The target is a bacterial UspA domain-containing protein.

Target sequence: MIKYSKIAVGTDGSETSMAAVRAAASLARLYEAKLVIMSAWHAASGPLLNSSHPDLASVAVSEEEAAEQQLLKAKAAAEEEGVSEIELRKVAGVPAEAMTKEVQETGIDLLVVGNKGINTLTGRVFGNIPTEVVRSSSVNVMIVNTAEHGS

Starting minibinder sequence: GNIKRIILLNYRPSKDGSKSTYQVVQYDYDSDQDDQLPEELQEMMDEFNAQEEPYTGDQVIEALQ

Co-folded model of the target and the binder:
């Protein structure tokens, strides 16, 4: 019998990620598991490196502060689902790589990510982040669908 | 190769948490499957979209065994 004891979920503050957080929290409550909420942030200022910004330190602080706020928002959503044990983690780097690396090191047994629904231009069902997580995770992966499409 | 379980979940929270519902499909994924992953995920999503009866919390735990 599979029983998850430590469930991780990634968030970037988006509605897709909040749906994933709520689903992970709901399952953590049902399994009586610890929930670990992770937010990735870019130490190197990400897309802003394409321009000559005069204050990269200020940008890096803003991105880390945004990750902190994303974690607090996600914690509140998770608490509404009734999970009792929540840990918040900031992870540095590219989201899929950072999350799967953290999972390898910390005894997490389920990694949860959100998936924005169908991309109608390409017909793709899954975005790059869920696909990369599935390929690279050392543990079971749950993908939370956030589209409420009926067929 | 490394085998892990991939789970697709649709979660519909309710204001009364006891009425939340779950739809779930799961597959064992072998990482030796190089570039077949997008097609496998599409097949899982098609099966997922064909489901009509959601689980309750008690039922989803049993389904996820």
């Amino acid at each position: 019998m599979i029983k998850y004891s430590k469930i991780a979920v990634g968030t970037d503050g988006s509605e897709t990620s909040m749906a994933a957080v709520r689903a992970a929290a709901s399952l953590a409550r049902l399994y009586e598991a610890k929930l670990v909420i992770m937010s990735a942030w870019h130490a190197a200022s990400g897309p802003l490196l394409n321009s000559s910004h005069p204050d990269l330190a200020s940008v890096a602080v803003s991105e880390e502060e945004a990750a902190e706020q994303q974690l607090l928002k996600a914690k509140a959503a998770a608490e509404e689902e009734g999970v009792s044990e929540i840990e918040l983690r900031k992870v540095a780097g590219v989201p899929a790589e950072a999350m799967t690396k953290e999972v390898q090191e910390t005894g997490i047994d389920l990694l949860v990510v959100g998936n924005k629904g169908i991309n109608t231009l390409t017909g793709r069902v899954f975005g790059n982040i869920p696909t990369e997580v599935v390929r690279s995770s050392s543990v079971n992966v749950m993908i939370v669908n956030t589209a409420e499409h009926g067929s | 190769g490394n085998i892990k379980r991939i789970i697709l979940l649709n979660y519909r929270p309710s204001k009364d948490g006891s009425k939340s519902t779950y739809q779930v499909v799961q597959y064992d994924y072998d990482s030796d499957q190089d570039d077949q992953l997008p097609e496998e995920l599409q097949e899982m999503m098609d099966e997922f979209n064909a489901q009509e009866e959601p689980y309750t919390g008690d039922q989803v735990i049993e389904a996820l065994q």

Every structure and binding outcome described here comes from computation, and none from experiment.

Under R5K, the predicted interface becomes neither stronger nor weaker than that of the starting design. Binder Arg5, in the first strand, rests against target Ile2 and Asn140, and its backbone hydrogen-bonds to target Asn140 and Val141. Lysine keeps all of this, and binder Lys4 picks up target Val139. Bonds made through the backbone probably care little which long, positive side chain is attached. The start remains the running best.

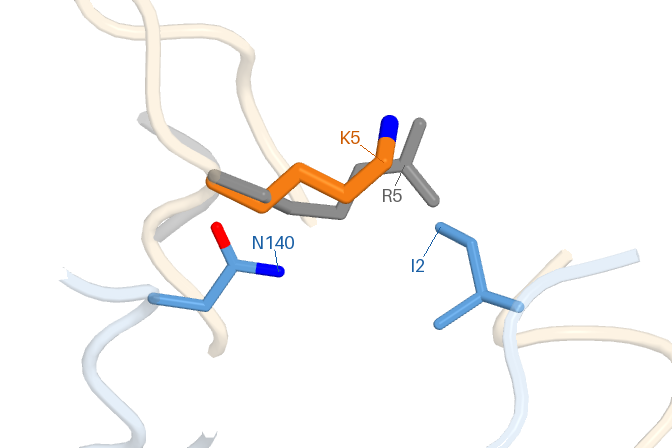
R5K beside target Ile2 and Asn140, with the old side chain in gray, the new one in orange and target residues in blue. The close-ups each come from a single predicted structure, whose polar contacts are dashed; some don't hold up in repeat predictions, and the text doesn't count them.

Honestly, the Y11N+L37D mutant looks like a large step backward in predicted binding. Binder Tyr11, in the first strand, lies against target Arg22, Ala23, Ser26 and Glu81 and hydrogen-bonds to Ser26 and Glu81. Binder Leu37, in the first helix, covers target Val134. With both replaced by small polar residues, the binder cannot be placed reliably on the target, and either mutation could be responsible.

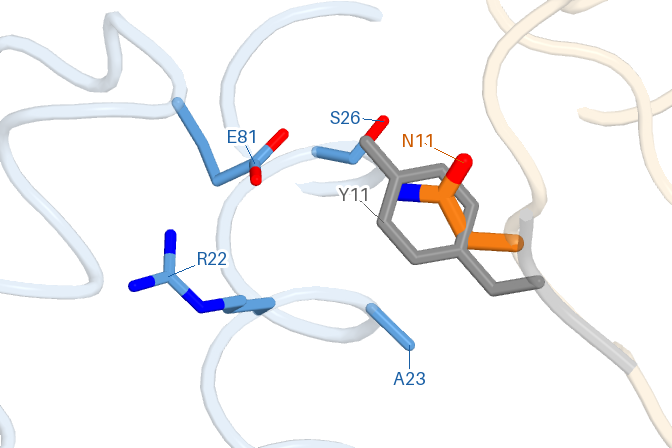
Y11N, overlaid on the earlier design's pose, with target Arg22, Ala23, Ser26 and Glu81.

Y29M makes predicted binding no different. Binder Tyr29, in the second strand, touches target Val134, and so does methionine, which suggests that nonpolar bulk is enough here without a ring. Elsewhere, binder Met45 gains target Ile118, while binder Tyr11 loses its hydrogen bond to target Ser26. The mutation is not kept.

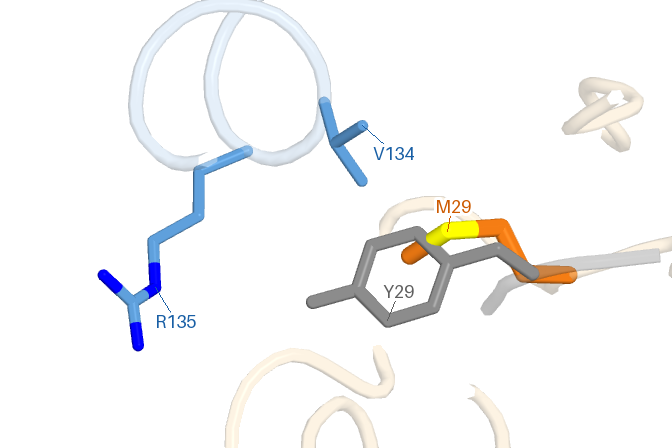
Y29M with target Val134 and Arg135.

With I7E+L9W present, the binder's hold on the target is expected to loosen sharply. Binder Ile7 and Leu9 both lean on target Met142, while their backbones pair with the target along Val141, Ile143 and Asn145. The mutant has no dependable bound structure. A charge against methionine or an oversized ring could disturb this strand pairing, but the design does not separate the two.

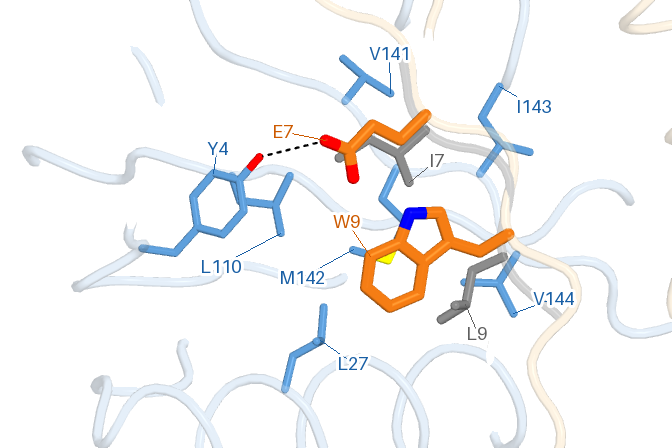
I7E+L9W with target Tyr4, Leu27, Leu110, Val141, Met142, Ile143 and Val144.

All told, the D34E+G57F variant is predicted to bind far more weakly. Binder Asp34, in the first helix, only grazes target Arg135, and binder Gly57, in the second, just reaches target Leu30. After the mutations, no convincing complex emerges. Phenylalanine may need room that glycine's position lacks, though a cost from the longer acid cannot be excluded.

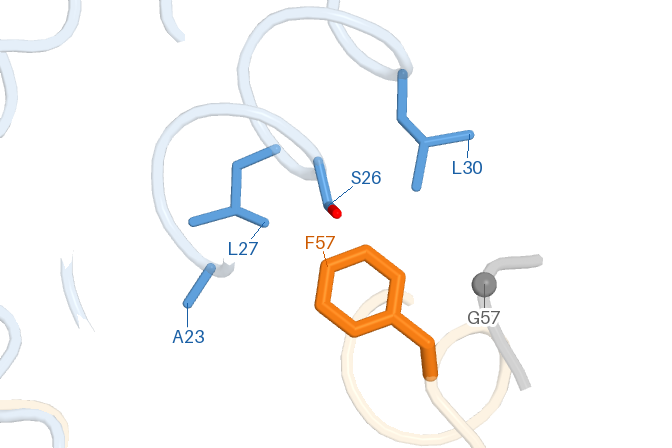
G57F with target Ala23, Ser26, Leu27 and Leu30.

Carrying I6V, the binder forms a modelled interaction that matches that of the running best. Binder Ile6, in the first strand, sits against target Val134. Valine is a carbon smaller but similarly branched and suited to a strand, and it keeps that contact.

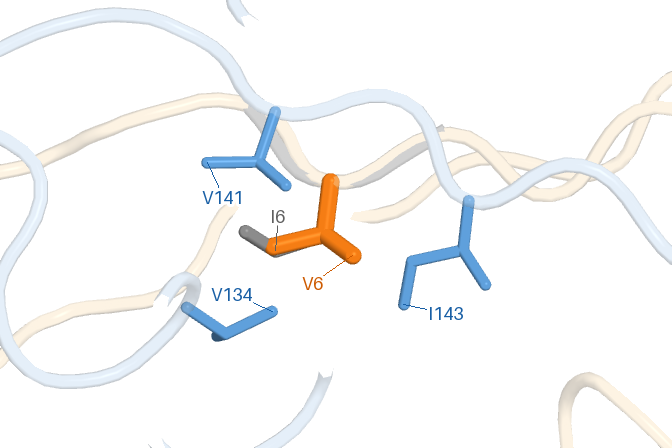
I6V with target Val134, Val141 and Ile143.

Under S31E, the computed interface stays about as strong as before. Binder position 31 is in a loop, where neither serine nor glutamate settles against the target. A new hydrogen bond from binder Gln65 to the backbone of target Ile2 brings no evident benefit.

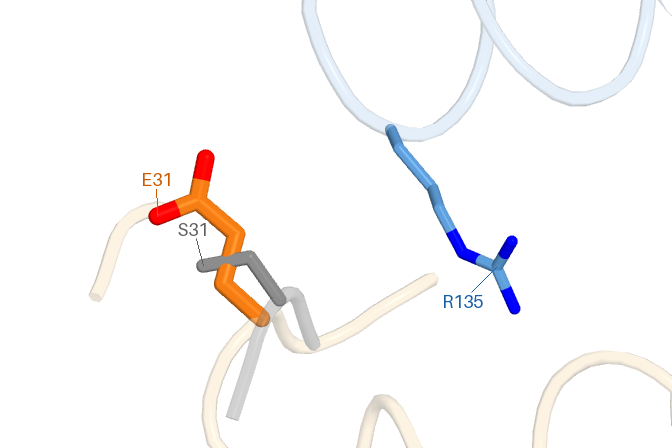
S31E with target Arg135.

The L8M mutant looks like a wash in the prediction. Binder Leu8, in the first strand, meets target Phe126 and Ile143, whereas methionine meets only Phe126. Keeping a nonpolar side chain against that ring appears sufficient. The starting design is still the running best.

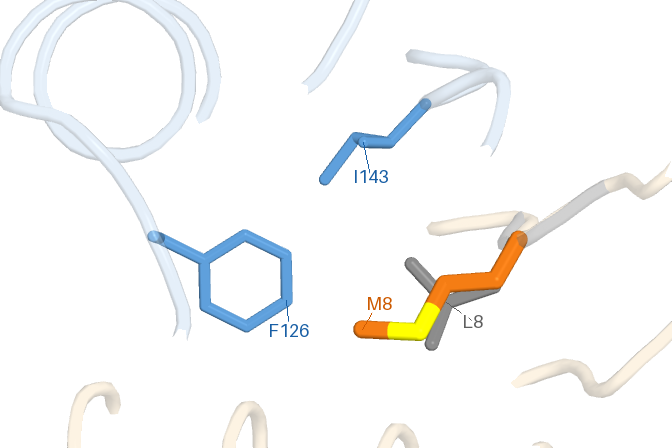
L8M with target Phe126 and Ile143.

N10R makes predicted binding stronger. Binder Asn10, in the first strand, hardly reaches target Asn145, but the longer arginine extends to lie against target Glu148. Added reach and a positive charge near an acid plausibly explain the gain. Nearby, binder Tyr22 settles against target Ser26 as binder Tyr11 loses its hydrogen bond to that residue. N10R is carried forward.

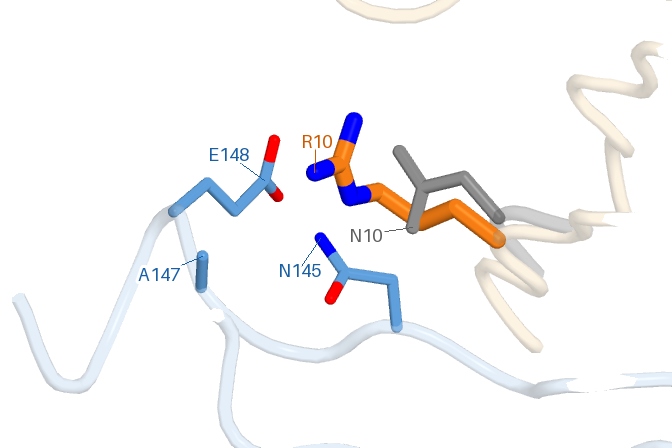
N10R with target Asn145, Ala147 and Glu148.

Once Y11R+L41I is added, the binder's predicted hold loosens greatly. Binder Tyr11 had its ring against target Arg22, Ala23, Ser26 and Glu81, and binder Leu41, in the first helix, touched target Phe126. The mutant's position on the target is uncertain. Arginine could be repelled by target Arg22, and isoleucine's branching could fit the helix less well, so neither mutation can be singled out.

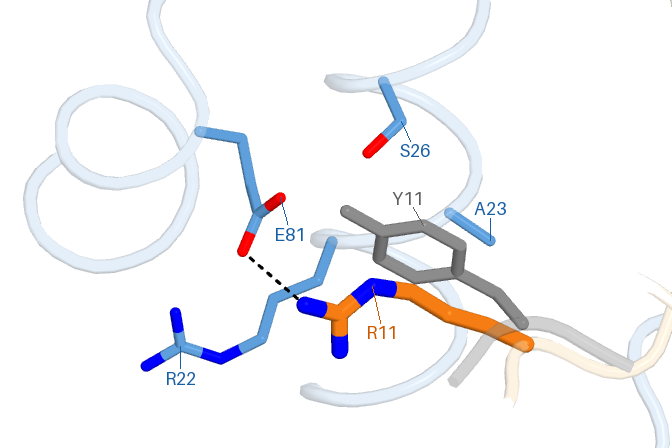
Y11R with target Arg22, Ala23, Ser26 and Glu81.

All told, the Y22G+G57R variant binds much more weakly in the model. Binder Tyr22, in the second strand, hydrogen-bonds to target Ser26 and covers Ser26, Leu27 and Leu30, with binder Gly57 at the edge of that same Leu30. The design strips a ring from this largely nonpolar patch and puts a bulky charge beside it. Either could explain why no trustworthy bound arrangement remains.

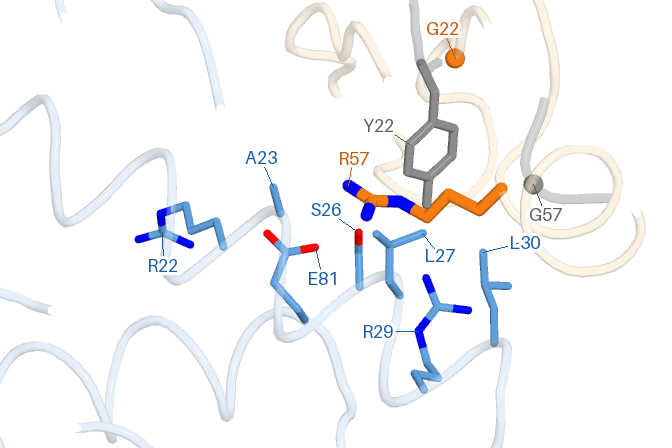
Y22G+G57R, overlaid on the earlier design's pose, with target Arg22, Ala23, Ser26, Leu27, Arg29, Leu30 and Glu81.

Carrying Y11N as its only new mutation, the binder forms an interaction predicted to be far weaker than that of the running best. Asparagine keeps none of the tyrosine's contacts, and binder Tyr22 also stops resting on target Ser26, Leu27 and Leu30. New contacts from binder Lys4 to target Ser137 and from binder Ile6 to target Val141 do not compensate. The Tyr11 ring appears to anchor this whole side of the interface, and its loss could alone account for the Y11N+L37D result.

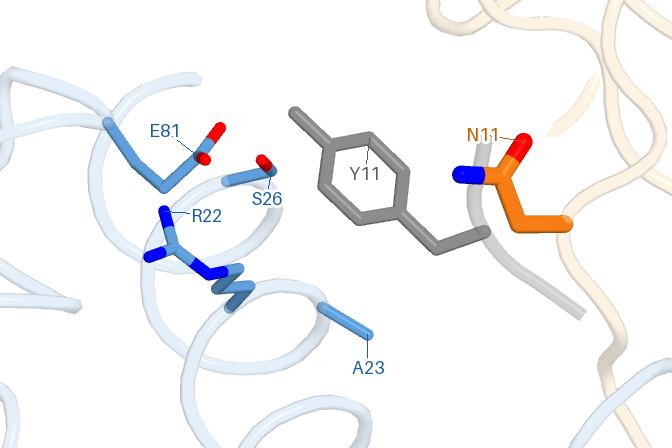
Y11N with target Arg22, Ala23, Ser26 and Glu81.

Under G17K, the interface is expected to become neither stronger nor weaker. Binder Gly17, in a loop, has no lasting contact with the target. Lysine reaches target Arg29 and Glu81 and hydrogen-bonds to the backbone of target Glu80. These additions may be offset by the cost of ordering a flexible side chain, and the running best is unchanged.

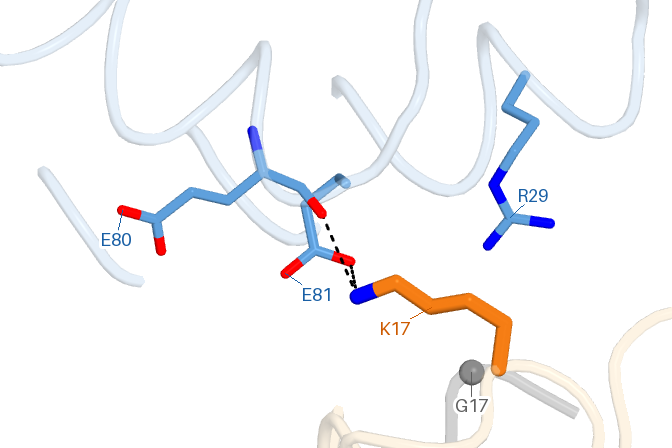
G17K with target Arg29, Glu80 and Glu81.

Honestly, the G17L mutant looks like a wash for predicted affinity. Leucine also lies against target Arg29 and Glu81, and binder Tyr11 regains its hydrogen bond to target Ser26. Simply touching this charged patch seems to earn little, whether the side chain is charged or nonpolar.

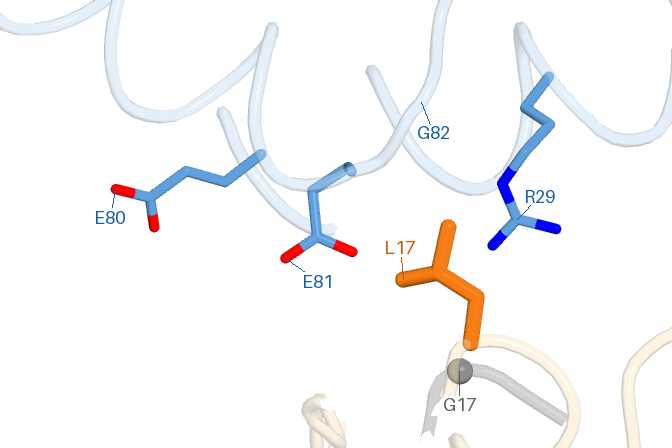
G17L with target Arg29, Glu80, Glu81 and Gly82.

G17K+F48L makes computed binding stronger. Binder Lys17 repeats its contacts with target Arg29, Glu80 and Glu81. In the first helix, binder Phe48 pressed against target Asn145, which leucine only brushes, and binder Lys4 loses its hydrogen bond to the backbone of target Arg135. Since G17K alone made no difference, the comparison points to F48L, by itself or together with the lysine, although the contacts do not explain why. Both mutations are carried forward.

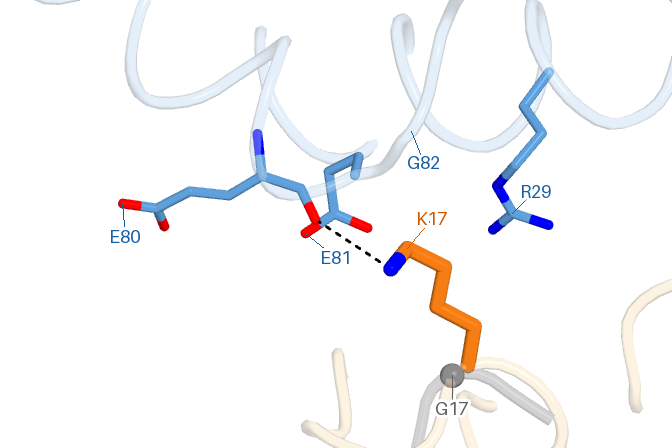
G17K with target Arg29, Glu80, Glu81 and Gly82.

With Y11P present, the binder's hold is predicted to loosen. Proline touches target Val144 but gives up the tyrosine's site at target Arg22, Ala23, Ser26 and Glu81. Binder Lys17 comes away from target Arg29 and Glu81, and binder Tyr22 no longer leans on target Ser26. Along the strand, binder Leu9 gains target Val144, binder Arg10 gains target Asn145, and binder Lys4 recovers its bond to target Arg135. These apparently cannot replace the ring, and Tyr11 stays.

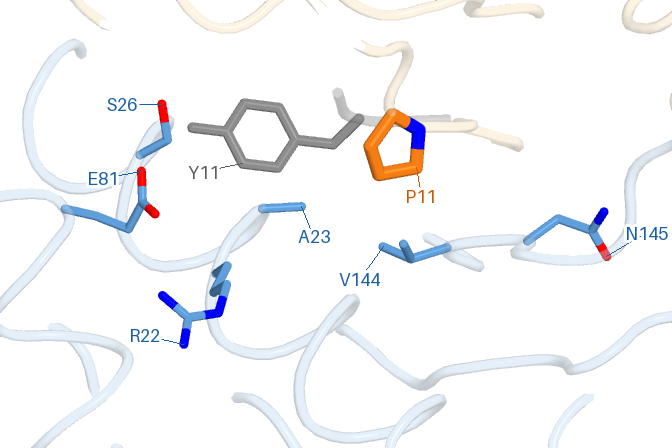
Y11P with target Arg22, Ala23, Ser26, Glu81, Val144 and Asn145.

All told, the K17P+E40I variant is predicted to bind more strongly. Binder Pro17 trades the lysine's contacts for a hydrogen bond from its own backbone to target Arg29. Binder position 40, in the first helix, makes no persistent target contact as either glutamate or isoleucine. Binder Lys4 regains the backbone of target Arg135, while binder Tyr22 eases off target Ser26. Proline may stiffen the loop in a useful shape and isoleucine may act indirectly, but neither is tested alone. Both are kept.

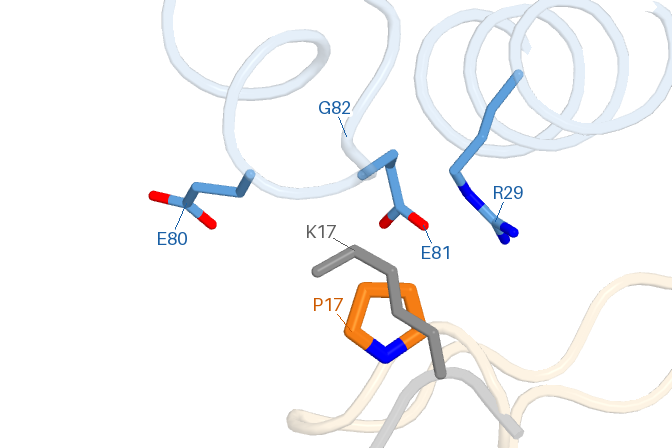
K17P with target Arg29, Glu80, Glu81 and Gly82.

This design is the best of the series. It differs from the start by N10R+G17P+E40I+F48L, its predicted binding is far stronger, and its interface is modelled with confidence.

Final sequence: GNIKRIILLRYRPSKDPSKSTYQVVQYDYDSDQDDQLPEILQEMMDELNAQEEPYTGDQVIEALQ

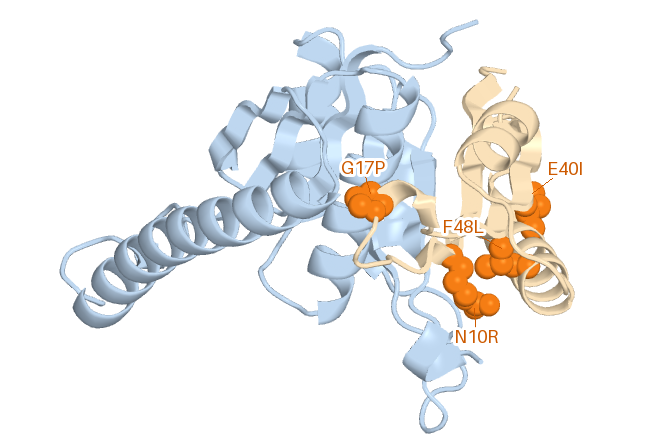
The whole final complex, with the target in pale blue, the binder in pale orange and the side chains that differ from the start as orange spheres.

Against this target, the predictions favor a binder strand whose backbone, at positions 5, 7 and 9, pairs with the target from Asn140 to Asn145. Moderately sized nonpolar side chains suit binder positions 6 to 9, facing target Val134, Met142, Phe126 and Ile143. Lysine is tolerated at binder position 5, valine at 6, and methionine at 8 or 29. Binder Leu37, Leu41 and Met45 extend the nonpolar cover over target Val134, Phe126 and Val125, while binder Lys4 bonds to the target backbone and binder Asp34 forms a salt bridge with target Arg135.

On the target helix that carries Ser26, the clearest preference is for tyrosine at binder position 11, which offers both a broad ring and a hydrogen-bonding hydroxyl. Beside it, binder Tyr22, Ile61 and Leu64 cover target Leu30 and Tyr31. The predictions also favor arginine at binder position 10, which in the final model hydrogen-bonds to target Asn145 and touches Ala147. Binder Leu48, and Pro17 with Ile40, are favored in the combinations tried.

Above all, the predictions argue against replacing binder Tyr11. With less certainty, since these mutations came in pairs, they also disfavor a charge at binder position 7 or 37, a large ring at 9, the loss of Tyr22, and bulk at Gly57.